Biochemist: The target is a bacterial thioredoxin family protein, possibly one domain of it: MKIGERLKGLPDWDTGMLWDEYLDYVPRSHSMQIKRYESIVEDELAPFKSSPVSGKIILLSEEKCGDGAWAIPHIVRIVQVVPNIDYRIFFRNEYPDLMDNMLSGGKRAIPKLAFLDEGDKIVGSWGPYPKPIAPYVHERAGRLDRSEWYPKVLKYYREEGRGDLVREMRELLIDT

The starting minibinder has 66 residues: SEEDRQLLLRALIHYFDNKSPEQREAARRAAERLSPENRRKFEEGVRRVERGENIQDYIMEILEQD

In silico complex, binder last:
Amino acid sequence: MKIGERLKGLPDWDTGMLWDEYLDYVPRSHSMQIKRYESIVEDELAPFKSSPVSGKIILLSEEKCGDGAWAIPHIVRIVQVVPNIDYRIFFRNEYPDLMDNMLSGGKRAIPKLAFLDEGDKIVGSWGPYPKPIAPYVHERAGRLDRSEWYPKVLKYYREEGRGDLVREMRELLIDT
Amino acid sequence: SEEDRQLLLRALIHYFDNKSPEQREAARRAAERLSPENRRKFEEGVRRVERGENIQDYIMEILEQD
């Protein structure tokens, strides 16, 4: 994804899901994703409520993505309080052209966020992992069995992940 | 303990990702070192996979309990 370029493969905006429709597609993780959504407290949300940024947020995931089930609820909670941002959630398997225009290092990695201006030009992106864990994953995914490295990612999500994600959303949506 | 939890997660992910009987038996042998509580959680995960369930959902339940 290149800053300043129009995002290609963008679907009809109204075909994307909002939070409550997304939840209908994740019934087995529904309770846990709601808890994650609710875990973002007022002190963490307050800075976003006065952000002057405007535009659109695209969230790309899939029904059974564990990293998506962790990230999406936190991100949606934050994005919903930014006054001039609209957002939609799409599934990778239903929007292959969108996925192909939202690659991470040439790979179809999810979850992925694109931040667009009013003209659909890319102003920022995020994902699939917060920066503190991303090199650990990059060095191991595709080289080692997932069982050898994914438990540390899960520990990171429980311990440091939420705080880092909130900070990275501030960098994306406030400090730009 | 955190070490015991990490062993549980490793064994569950290995069992789910590797469908050969030999690799699944290796996951079962590794799980014998778990605490009794986490041994029971591993055994429940095996039952769910054998019923065709996605282990990712069960892993998320385990993490929610912690």

Where does it sit?

Structural biologist: Binder helix 1 lies along the target helix running from R146 to E159, while binder helix 4 reaches target R28, M32, G66 and L154. Every effect here is computed from a predicted structure, and nothing is measured.

Biochemist: What does binder mutation Q23->K do?

Structural biologist: Q23, on helix 2, has no stable target contact. The candidate is predicted to bind better and is carried forward. Lysine finds no steady partner either, and two salt bridges disappear elsewhere, so the contacts don't explain the gain.

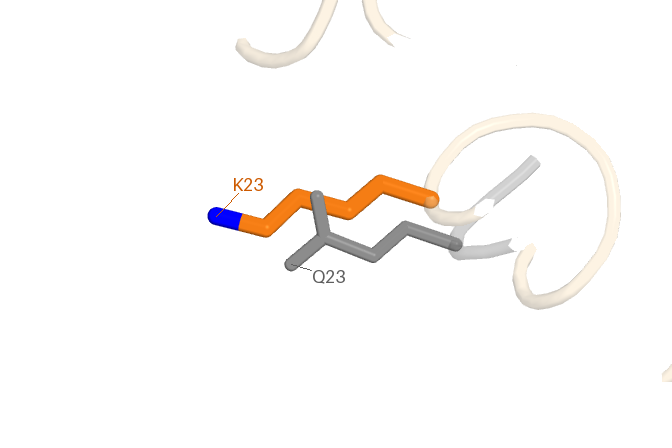
Q23->K, with the old side chain gray and the new orange; target residues, otherwise blue, are too distant to appear. In every panel, a dashed line is a polar contact in that particular model; the text counts only contacts that most of the models share.

Biochemist: And Q6->E with M60->Q?

Structural biologist: Q6, on helix 1, hydrogen-bonds to target P151's backbone; M60, on helix 4, touches target M32 and R36. The pair underperforms the best design so far in silico. The hydrogen bond and R36 contact vanish, the former probably because glutamate cannot donate one.

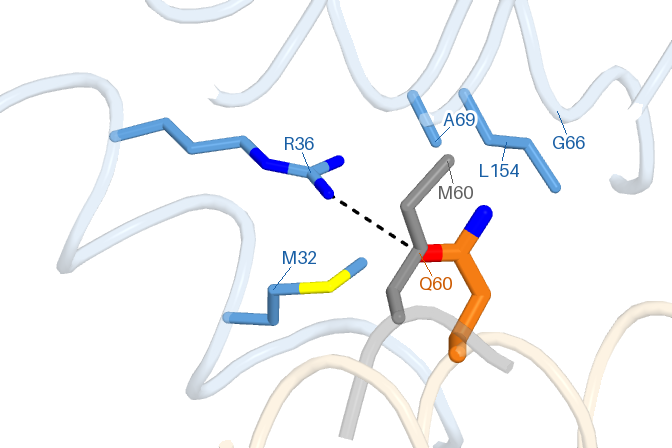
M60->Q beside target M32, R36 and L154.

Biochemist: What about Q6->E with N54->S?

Structural biologist: Q6 has that same bond, and loop residue N54 rests against target K64. Predicted binding is worse. Serine keeps its contact, but E6 disengages. Both Q6->E candidates suggest the amide matters, though neither isolates it.

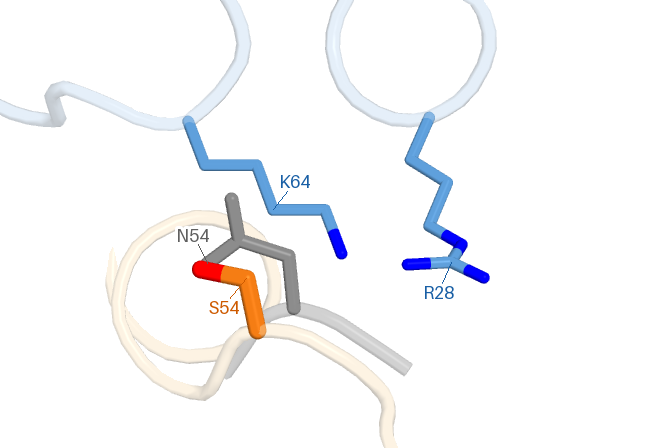
N54->S near target R28 and K64.

Biochemist: How do L63->A and Q65->E fare?

Structural biologist: L63, on helix 4, touches target L154 and R158; loop residue Q65 has no steady partner. This candidate is predicted to bind far more tightly, and both mutations stay. A63 still meets target L154, and E65 makes a backbone hydrogen bond with target R158. Less bulk may let the helix end settle, but either mutation could be responsible.

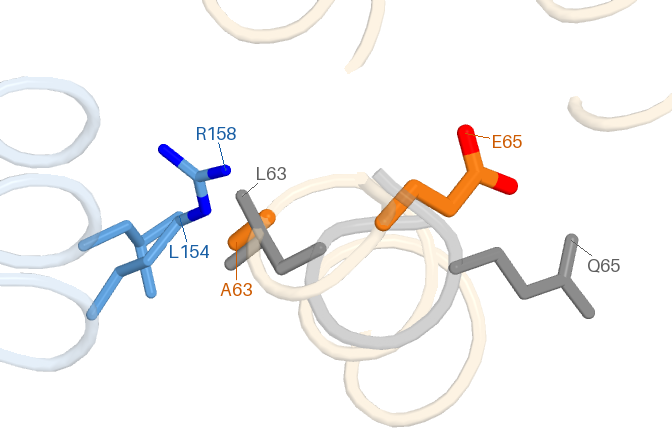
L63->A and Q65->E beside target L154 and R158.

Biochemist: And L9->V with I13->N?

Structural biologist: On helix 1, L9 contacts target P151 and L154, while I13 nestles among target R146, S147, Y150 and P151. The mutations are expected to reduce affinity sharply. The binder cannot be placed reliably, plausibly because its hydrophobic anchor becomes smaller and more polar.

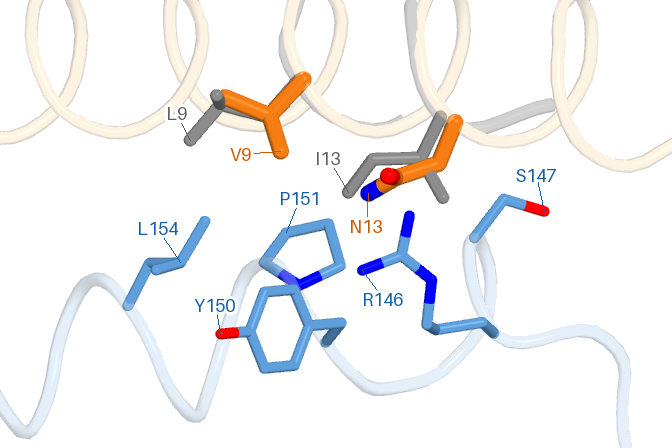
L9->V and I13->N laid onto the earlier pose, near target Y150, P151 and L154.

Biochemist: What happens with D17->W and Q56->L?

Structural biologist: Both residues hold target R146: D17 by a salt bridge from helix 1, Q56 by a hydrogen bond from helix 4. The candidate is predicted to bind more weakly. Tryptophan leans on that arginine, and leucine only grazes target K64 and G66. New contacts elsewhere apparently cannot replace the polar bonds.

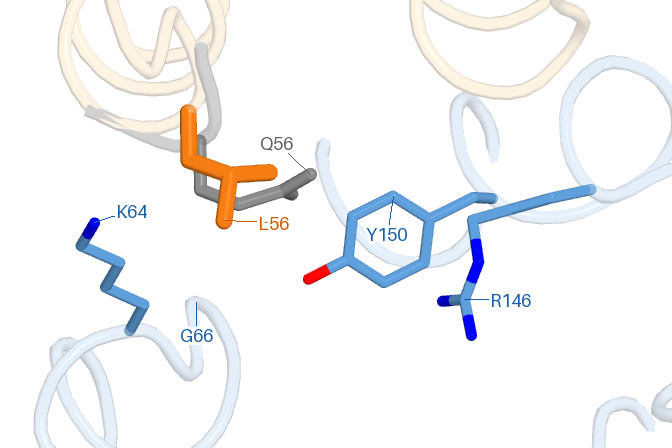
Q56->L among target K64, G66, R146 and Y150.

Biochemist: Take R5->N, D17->F and E65->V.

Structural biologist: R5, on helix 1, and E65 both contact target R158; D17 pairs with target R146. Together the mutations are predicted to impair binding greatly. F17 touches target R146 and V65 reaches target L154 and Y157, but N5 loses contact. The missing salt bridge and hydrogen bonds may outweigh the added packing.

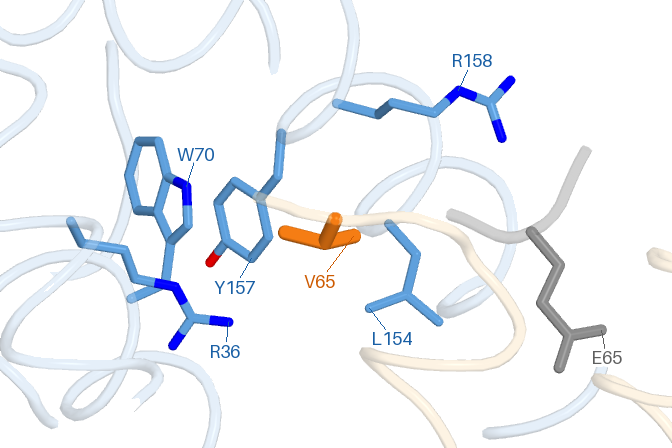
E65->V near target L154, Y157 and R158, with the old binder laid onto the new pose.

Biochemist: And D57->V alone?

Structural biologist: D57, on helix 4, lies against target R28 and S29. Predicted binding is about unchanged, so aspartate stays. Valine touches the same residues, suggesting the charge is dispensable.

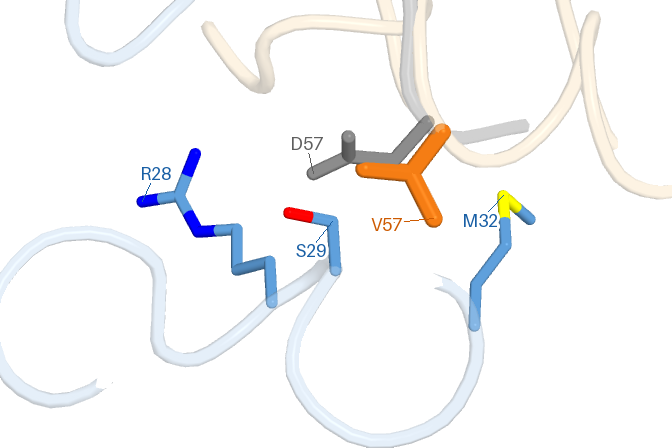
D57->V beside target R28, S29 and M32.

Biochemist: What of R5->Y, I13->Q and Q56->Y?

Structural biologist: The original residues contact target R158, the patch around Y150, and R146, respectively. This candidate underperforms badly in silico. No reliable pose emerges; a polar side chain at position 13 is one possible cause.

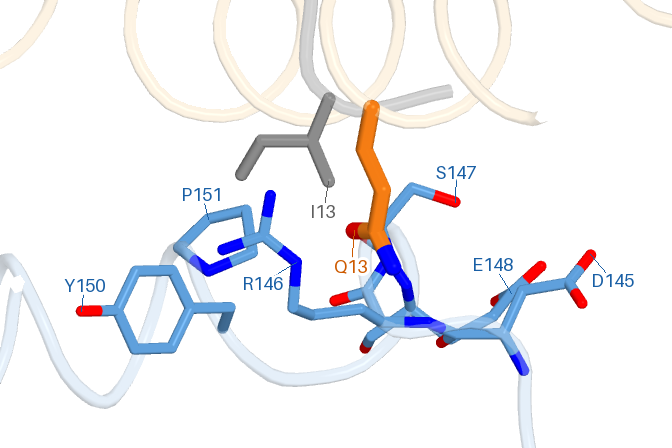
I13->Q laid onto the earlier pose, near target R146, S147, Y150 and P151.

Biochemist: And E2->Q, D57->H and E64->Q?

Structural biologist: E2, on helix 1, forms a salt bridge with target R158, as E64, on helix 4, does with target R36. D57 touches target R28 and S29. Expected affinity falls steeply. Histidine keeps those contacts, but both bridges go, which suggests that acids suit this positively charged site.

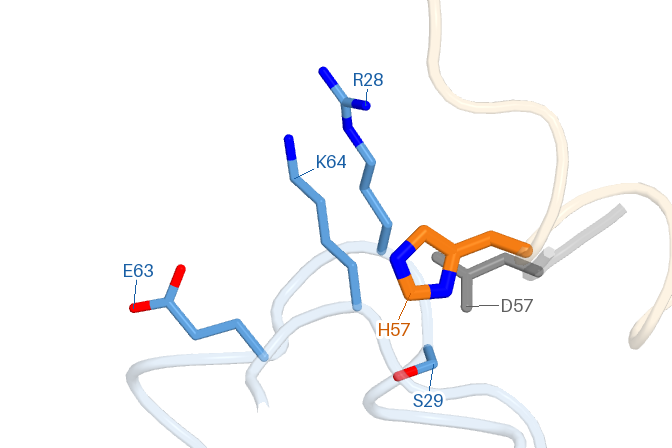
D57->H near target R28, S29 and K64.

Biochemist: How does M60->F compare?

Structural biologist: In the best design so far, M60 touches target W70 and L154. The candidate performs similarly in silico and isn't kept. Phenylalanine additionally reaches target M32, G66 and Y157, so there seems to be room for a ring but no reward.

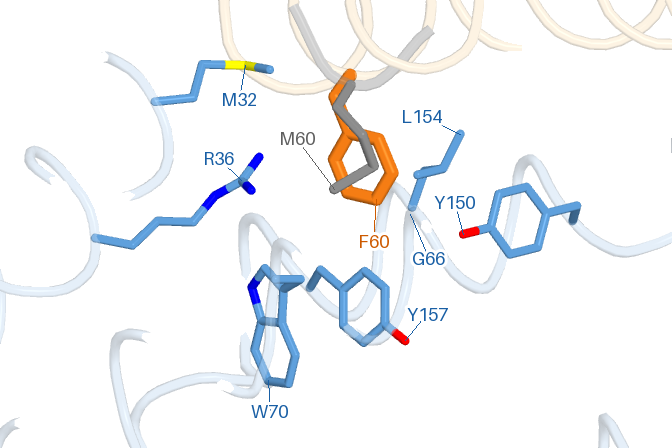
M60->F among target M32, W70, L154 and Y157.

Biochemist: What about L9->F, N54->D and E64->R?

Structural biologist: L9 sits on target P151 and L154, N54 touches target K64, and E64 pairs with target R36. The candidate is predicted to bind far worse. F9 and D54 keep their partners, but R64 puts a positive charge beside target R36. Repulsion probably contributes.

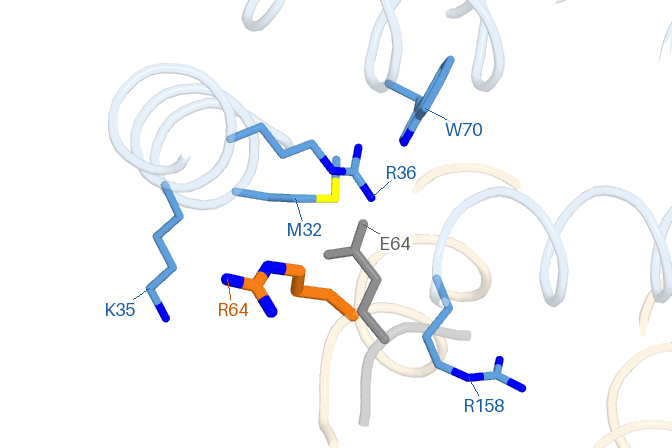
E64->R near target K35, R36 and R158.

Biochemist: And H14->A, N18->Q and Q56->D?

Structural biologist: H14, on helix 1, brushes target D145 and S147, loop residue N18 has no steady partner, and Q56 bonds to target R146. Predicted affinity hardly moves, and none is retained. D56 forms a salt bridge with that arginine, perhaps offset by binder D57 losing its contacts.

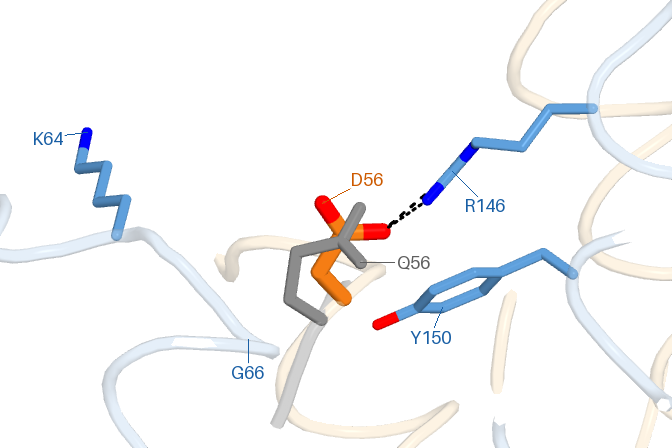
Q56->D beside target K64, G66 and R146.

Biochemist: What do R10->Y, H14->Q and K19->R do?

Structural biologist: R10, on helix 1, touches target S147 and pairs with target E148. H14 makes only glancing contact, and loop residue K19 nothing stable. This candidate outperforms the best design so far in silico and replaces it. Y10 gives up the salt bridge but still touches target S147, to which Q14 now hydrogen-bonds. Binder K23 also pairs with target D145. These new bonds may help, though no mutation is isolated.

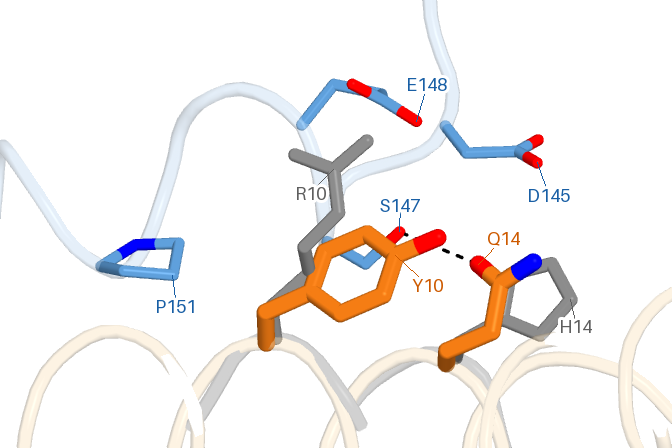
R10->Y and H14->Q near target D145, S147 and E148.

Biochemist: And R5->E, Q6->I and I13->Q?

Structural biologist: R5 meets target R158, Q6 meets target P151 and K155, and I13 covers the patch around target Y150. Much weaker binding is predicted. There is no trustworthy pose, as with the other candidates that make position 13 polar.

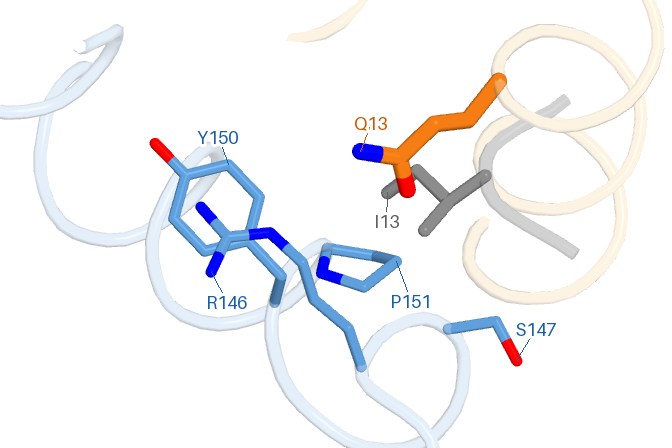
I13->Q with target R146, S147, Y150 and P151.

Biochemist: How about A63->I alone?

Structural biologist: A63 touches target L154 and makes a backbone hydrogen bond with target R158. The mutation is expected to reduce affinity greatly. Both contacts survive, so they don't explain it. Bulk may be the problem, consistent with the earlier gain when leucine is replaced.

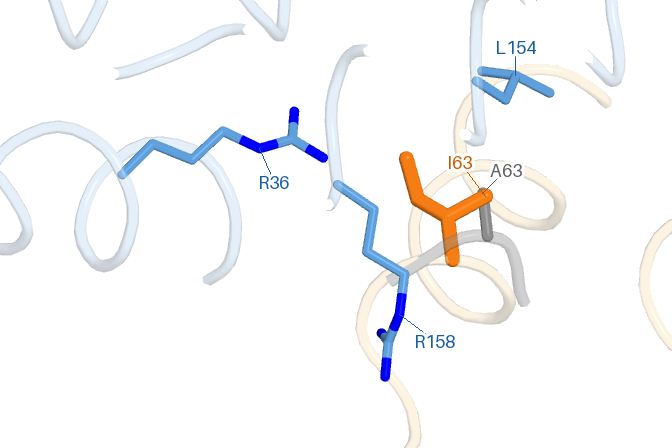
A63->I beside target R36, L154 and R158.

Biochemist: And Y10->Q with R48->S?

Structural biologist: Y10 rests on target S147; R48, on helix 3, sits near the like-charged target R28. Predicted binding is much the same, so neither mutation is kept. Q10 maintains the contact, suggesting the ring is optional. S48 removes a possible repulsion, but binder Q14 loses its hold on target S147.

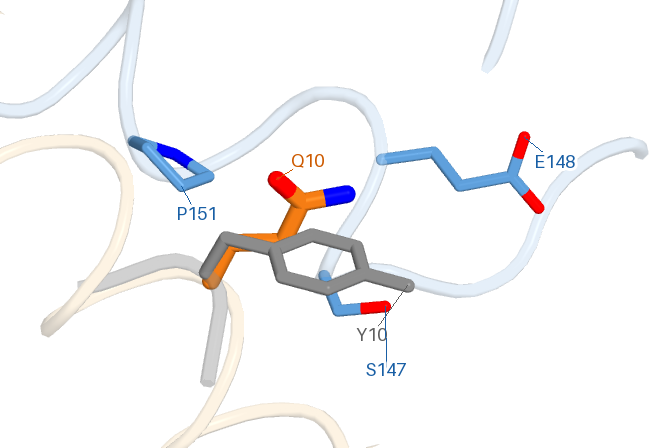
Y10->Q near target S147, E148 and P151.

Biochemist: Which design ranks highest overall?

Structural biologist: The one carrying R10->Y, H14->Q, K19->R, Q23->K, L63->A and Q65->E, predicted to bind far better than the start: SEEDRQLLLYALIQYFDNRSPEKREAARRAAERLSPENRRKFEEGVRRVERGENIQDYIMEIAEED

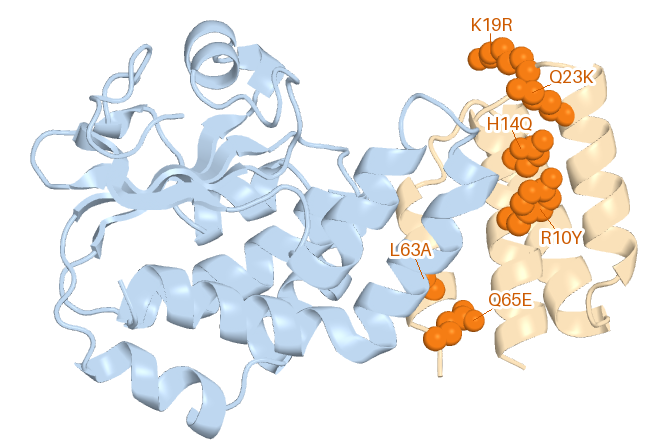
The whole complex, with the target pale blue, the binder pale orange and side chains that differ from the start as orange spheres.

Biochemist: What does this target want from a binder?

Structural biologist: The predictions favor hydrophobic L9 and I13 against target Y150, P151 and L154, with Q6 donating a hydrogen bond alongside. Around that core, they favor acidic or polar partners for the target's arginines: binder E2 for R158, E64 for R36, and D17 and Q56 for R146. Most of this is inferred from combined mutations.

Single mutations indicate that binder position 60 accepts methionine or phenylalanine, 57 tolerates valine, and 63 strongly prefers alanine to isoleucine. The predictions argue against polar residues at 13, glutamate at 6, aromatics at 17, bulk at 63 and losing the negative charge at 64.